Biochemist: The target is a bacterial trehalose operon repressor: MTALHPIIKKTYFSNKNDQGRNFMPKAKFNDIYKDLKKKIEAHAYPYQSLLPSEHELTEVYDCSRNTVRRALRGLIERGYAQAIQGKGVRVLYQTPEQSTFRIGGIETFQESAARNHLNAETRVIHFSEVRCDEALSDKTGFPAGELLFDIRRVRYLDGKPLILDKNLFRTDLVPGLTPEIASHSIYAYIEDTLGMTIVTSKRRMTVERATEEDEALLDLGNYNCLAVITSQAFNDNGIQLEYTVSRHHPERFCFEDTATRQRTTAR

The starting binder is a nanobody: QVQLVESGGGLVQPGGSLRLSCAASRSLSDFYYVGWYRQAPGKERESVASHNGGVSTRYADSVKGRFTISRDNAKNTVYLQMNSLKPEDTAVYYCTTFDVEENKRSWGQGTQVTVSS

Where do they meet?

Structural biologist: On a target surface where strands bearing Arg123, Ile125, Val154 and Tyr156 adjoin a helical stretch, Glu212 to Leu217, and the loop residue Asp219. Numbering is sequential along each chain, so every residue we name above 117 is the target's and the rest are the nanobody's. All structures and outcomes here are predictions, with no measured affinities behind them.

Biochemist: Do p.Phe98Ile and p.Val100Leu, in CDR3, loosen the binder's hold?

Structural biologist: Yes, the predicted hold is far weaker, with no reliable pose. Phe98 rests on Glu213 and Ala216, and Val100 on Ile125. Losing the flat ring or lengthening its neighbour could spoil that fit.

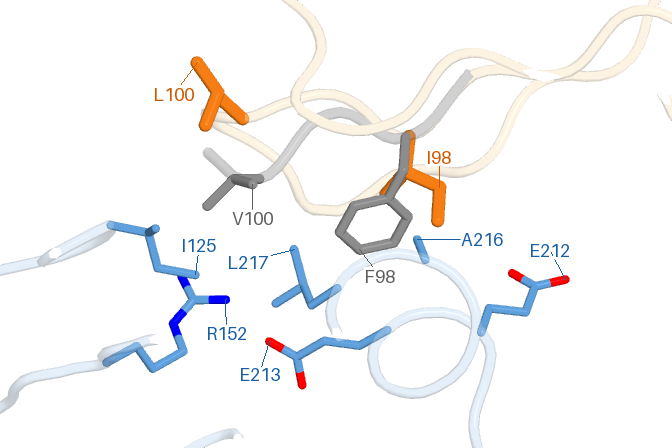
Swaps p.Phe98Ile and p.Val100Leu overlaid on the earlier pose near Ile125, Glu213 and Ala216, with old side chains gray, new ones orange and target residues blue. These views use one predicted model apiece and draw its polar contacts as dashes; some don't hold up in repeat predictions, and the text doesn't count them.

Biochemist: Should we expect improvement from p.Gly53Glu with p.Phe98Tyr?

Structural biologist: No, expect a steep decline and no dependable placement. Gly53, in CDR2, hydrogen-bonds to Arg123 through its backbone, so a side chain might crowd that approach. This round cannot separate the two swaps.

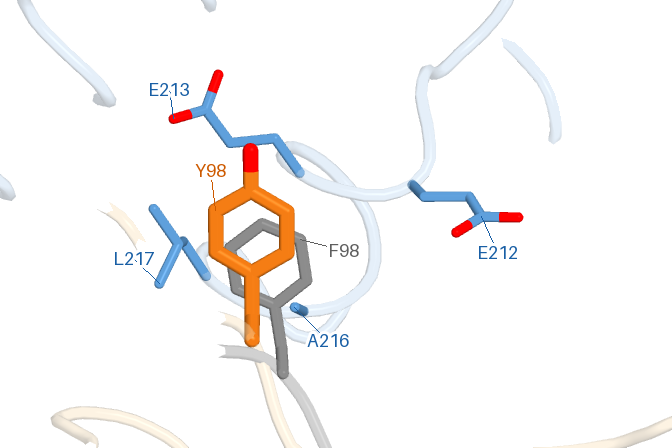
Swap p.Phe98Tyr beside Glu213, Ala216 and Leu217.

Biochemist: Do p.Gly54Ala and p.Arg105Pro bring stronger binding?

Structural biologist: No, modelled binding weakens sharply, leaving the pose uncertain. Gly54 only grazes Arg123, but CDR3's Arg105 lies against Glu212 and forms a salt bridge with Glu215. Proline removes that charge and constrains the backbone, though alanine may also contribute.

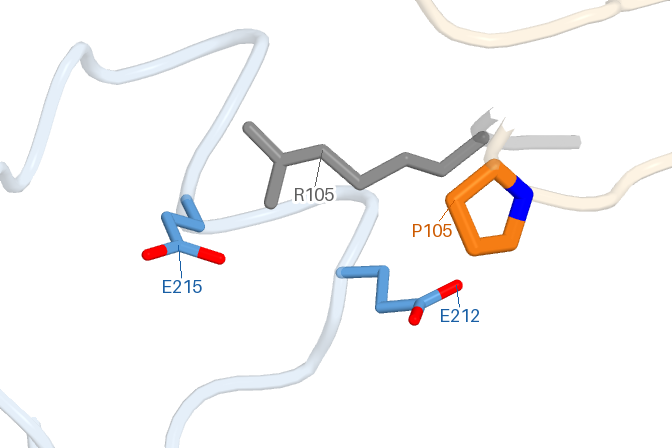
Swap p.Arg105Pro overlaid on the earlier pose near Glu212 and Glu215.

Biochemist: Do p.Asn52Trp and p.Phe98Tyr reduce the hold?

Structural biologist: Yes, drastically in the prediction, and no convincing complex emerges. CDR2's Asn52 hydrogen-bonds to Tyr156 and the backbone of Ala216 and Leu217. Bulky tryptophan probably cannot reproduce that network, although it isn't tested alone.

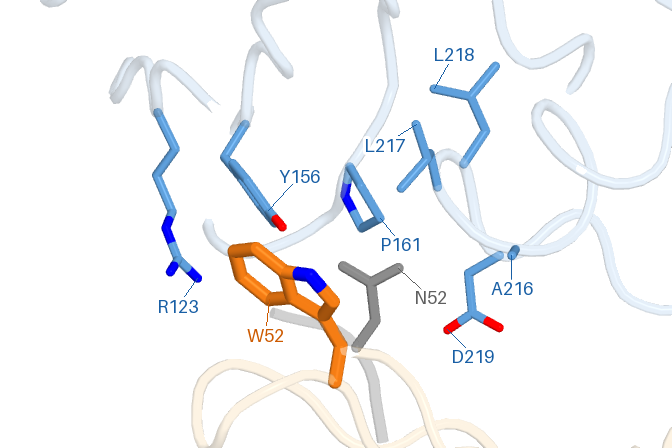
Swap p.Asn52Trp overlaid on the earlier pose among Tyr156, Ala216 and Leu217.

Biochemist: Would p.Ser56Tyr, in CDR2, improve the binder?

Structural biologist: No, expect a decline. Serine skims Gly159, Pro161 and Asp219, while tyrosine hydrogen-bonds to Glu121 and contacts Arg123, Tyr156 and Gly159. However, Val55 leaves Tyr156 and Arg58 loses its bond to Asp219's backbone, suggesting that the ring displaces the loop.

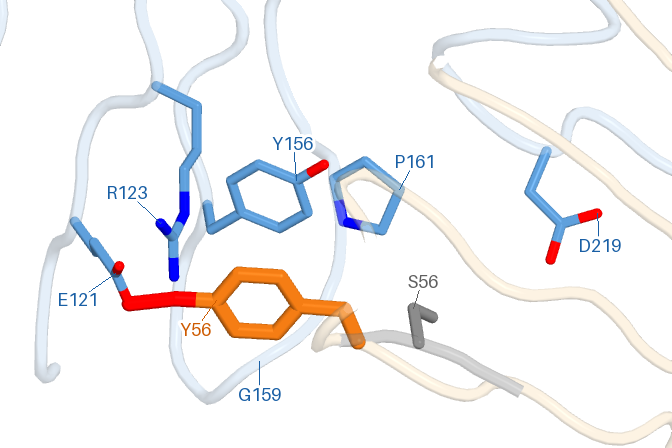
Swap p.Ser56Tyr near Glu121, Arg123, Tyr156 and Gly159.

Biochemist: Do p.Arg58Gln and p.Val100Thr give stronger binding than the starting design?

Structural biologist: Yes, stronger binding is predicted, making this the current lead. Position 58, in CDR2, gives up its salt bridge and hydrogen bond with Asp219, and glutamine rests against Lys160 and Asp219. Position 100 trades Ile125 packing for a backbone hydrogen bond to Arg152. Asn52 and Ser56 also settle onto Tyr156. A neutral residue may suit Lys160's neighbourhood, but neither swap earns individual credit.

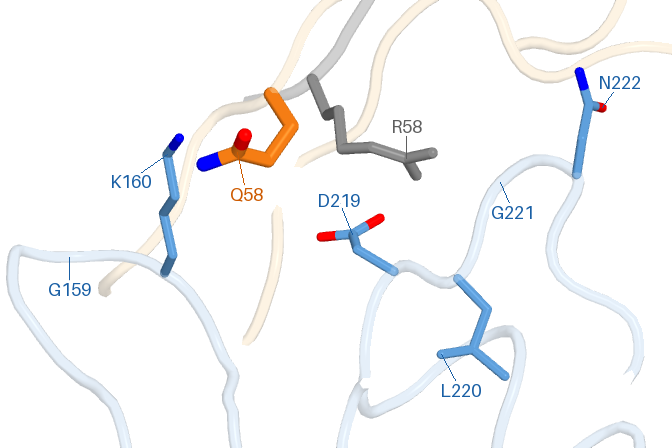
Swap p.Arg58Gln beside Lys160 and Asp219.

Biochemist: Do p.Tyr32Phe, in CDR1, and p.Phe98Tyr weaken the current lead's hold?

Structural biologist: No, the computed hold becomes firmer, and both carry forward. Phe32 loses the hydrogen bond to Tyr156 but still covers Arg123, Ile125, Val154 and Leu217, a largely greasy patch. Tyr98 keeps the ring's contacts with Glu213, Ala216 and Leu217, and CDR3's Asn103 gains a hydrogen bond to Arg152. Since Tyr98 is tolerated here, its earlier partners at 52 and 53 look the likelier causes of those declines.

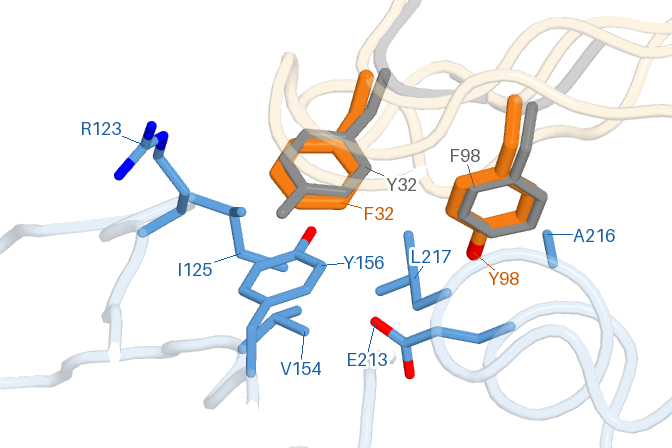
Swaps p.Tyr32Phe and p.Phe98Tyr near Ile125, Val154, Glu213 and Leu217.

Biochemist: Should we expect a gain from p.Phe32Val with p.Tyr33Ile?

Structural biologist: No, expect a large drop, without a trustworthy pose. Both CDR1 rings disappear: Phe32 from its hydrophobic patch and Tyr33 from Ala216. Valine may be too short to span that patch.

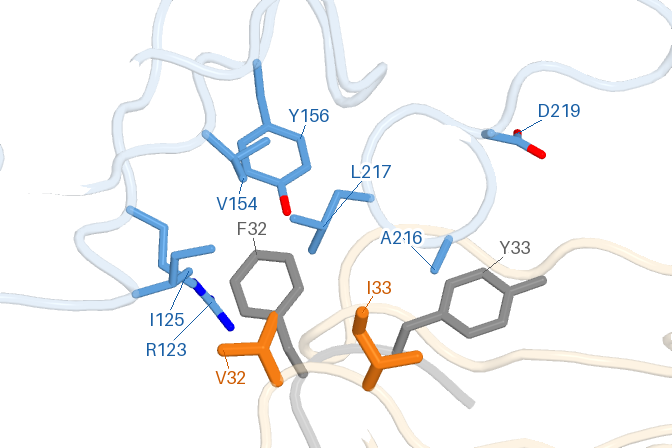
Swaps p.Phe32Val and p.Tyr33Ile near Ile125, Val154, Ala216 and Leu217.

Biochemist: Does p.Ser56Tyr strengthen binding in the current lead?

Structural biologist: No, predicted binding weakens. Serine now touches Tyr156 and hydrogen-bonds to Gly159's backbone. Tyrosine bonds to Glu121 instead, Gly53's backbone switches from Arg123 to Tyr156, Val55 leaves Arg123, and Ser50 loses its bond to Asp219. Again, the ring seems to gain contacts at its neighbours' expense.

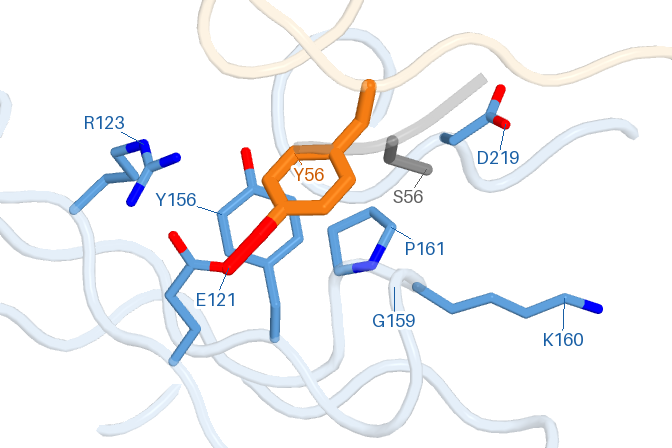
Swap p.Ser56Tyr near Glu121, Tyr156, Gly159 and Asp219.

Biochemist: Does p.Gly53Tyr alone loosen the hold?

Structural biologist: Yes, the modelled hold falls greatly, and the placement becomes unreliable. Where glycine's backbone meets Arg123, the loop may need either the space or the backbone angles that glycine allows.

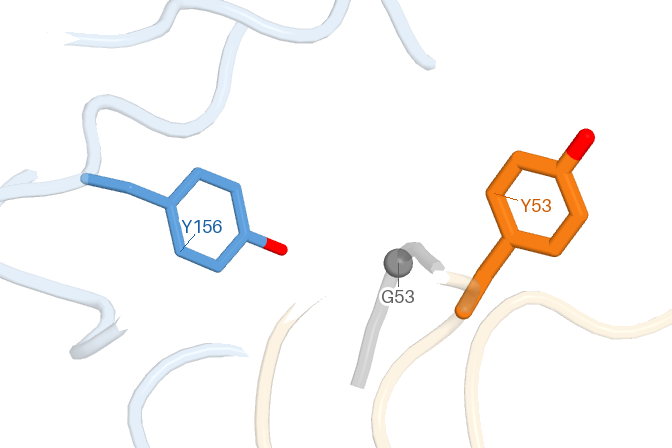
Swap p.Gly53Tyr beside Tyr156.

Biochemist: Would p.Gly53Ile with p.Asn103Phe be an improvement?

Structural biologist: No, expect a severe decline, with no credible pose. Isoleucine adds bulk at the Arg123 contact, and phenylalanine lacks Asn103's polar group for bonding to Arg152. Replacing glycine might be enough, so the cost at 103 is unclear.

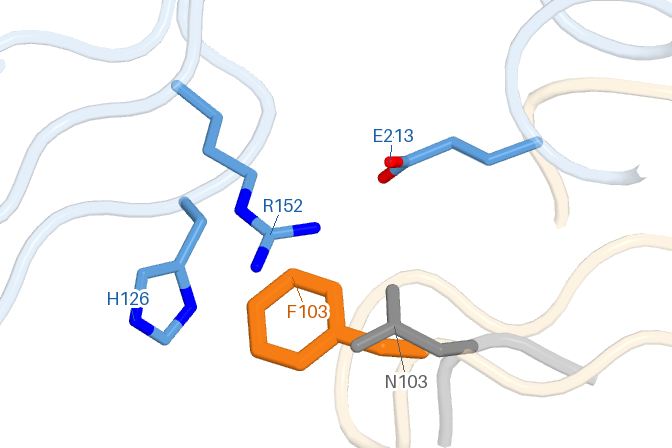
Swap p.Asn103Phe near Arg152 and Glu213.

Biochemist: Do p.Phe32Tyr and p.Tyr33Phe produce tighter binding?

Structural biologist: No, computed binding weakens. Tyr32 keeps the packing and regains its bond to Tyr156, Phe33 stays on Ala216, and Thr100 loses a contact with Leu217. These small differences don't clearly explain the decline.

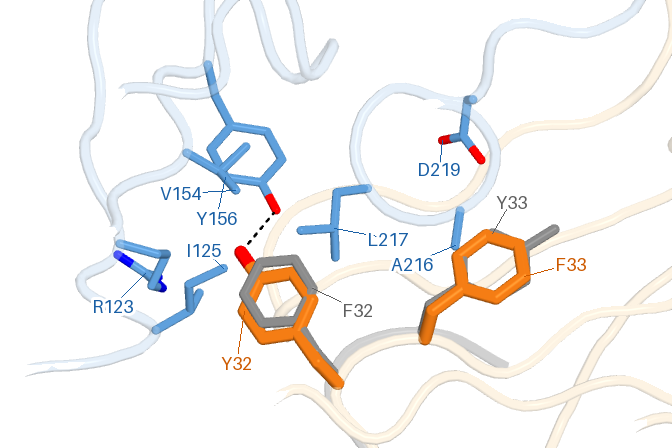
Swaps p.Phe32Tyr and p.Tyr33Phe near Ile125, Tyr156, Ala216 and Leu217.

Biochemist: Do p.Asn52Lys and p.Tyr98Lys reduce the hold?

Structural biologist: Yes, the predicted loss is large, and the pose is unresolved. Asn52 bonds to Tyr156, Asp219 and the helix backbone, while Tyr98 covers Glu213, Ala216 and Leu217. Despite the nearby acids, flexible lysines apparently cannot replace a compact amide and a ring together.

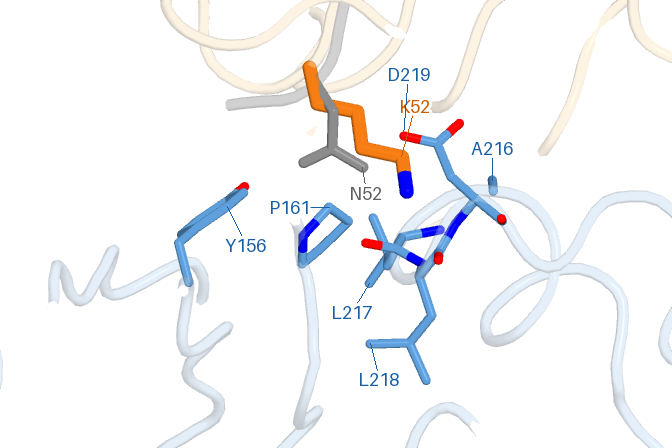
Swap p.Asn52Lys overlaid on the earlier pose near Tyr156, Leu217 and Asp219.

Biochemist: Should p.Tyr33Val improve the binder?

Structural biologist: Yes, improvement is expected, and this becomes the current lead. Tyrosine lies on Ala216, whereas valine only brushes Ala216 and Leu217. Framework Tyr37 gains a hydrogen bond to Glu215 and Arg105 reaches Ala216, although Asn52 loses its Ala216 bond and Thr100 leaves Leu217. Less bulk may let the helix seat differently. That also points to Val32, rather than Ile33, in their joint decline.

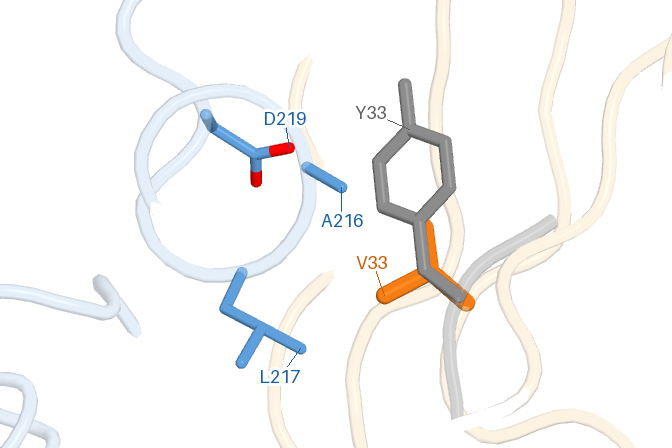
Swap p.Tyr33Val beside Ala216, Leu217 and Asp219.

Biochemist: Do p.Phe32Tyr and p.Gln58Arg bind more strongly than the current lead?

Structural biologist: No, modelled binding weakens. Tyr32 adds the Tyr156 bond to unchanged packing. Gln58 only skims Gly159, Lys160 and Asp219, and arginine rests on Asp219 without recovering its salt bridge. Burying a hydroxyl at 32 may cost more than its bond repays, but that swap is never isolated.

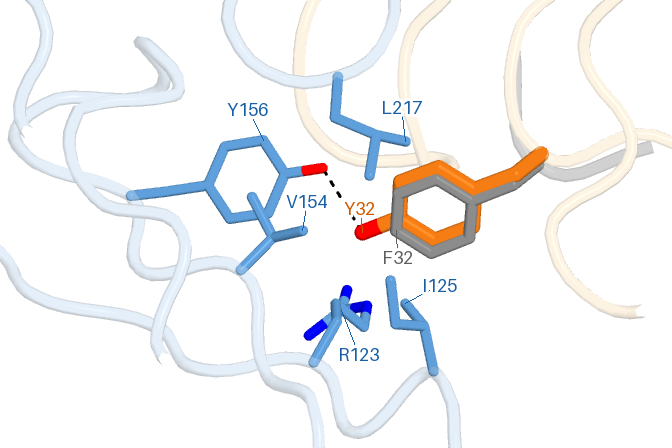
Swap p.Phe32Tyr among Arg123, Ile125, Val154, Tyr156 and Leu217.

Biochemist: Which design is best overall?

Structural biologist: The one carrying p.Tyr32Phe, p.Tyr33Val, p.Arg58Gln, p.Phe98Tyr and p.Val100Thr. It is predicted to be far better than the start, with moderate confidence in its interface.

Its sequence is: QVQLVESGGGLVQPGGSLRLSCAASRSLSDFFVVGWYRQAPGKERESVASHNGGVSTQYADSVKGRFTISRDNAKNTVYLQMNSLKPEDTAVYYCTTYDTEENKRSWGQGTQVTVSS

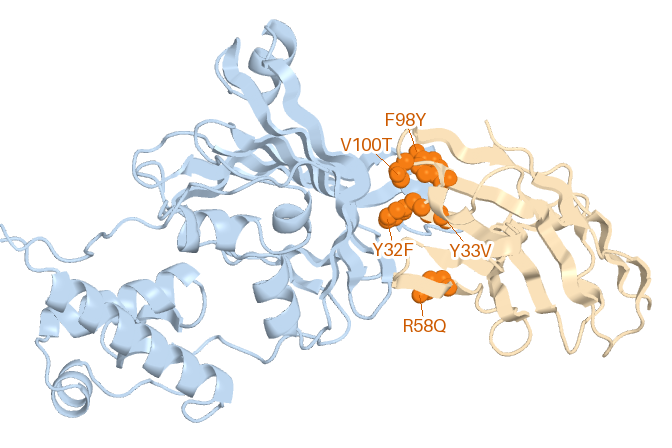
The final complex, with the target pale blue, the binder pale orange and side chains that differ from the start as orange spheres.

Biochemist: What does this target want from a binder?

Structural biologist: The predictions favor two aromatic anchors: phenylalanine at 32 over Ile125, Val154 and Leu217, and a ring at 98 against the helix, with a smaller residue such as valine at 33. They favor a compact CDR2, with Asn52 bonding to Tyr156 and Leu217's backbone, Gly53 meeting Arg123, and a small serine at 56. Around these, Ser50 bonds to Asp219, Asn103 to Arg152 and Tyr37 to Glu215, while positively charged Arg105 pairs with Glu212 and Glu215. Neutral, polar Gln58 and Thr100 are supported as a pair.

Avoid replacing Gly53 or putting a large ring at 56. Designs that lose Asn52, Arg105 or either anchor ring also fare poorly, though only paired swaps show this. An extra hydrogen bond is no guarantee of better predicted binding, especially when it unsettles neighbouring contacts.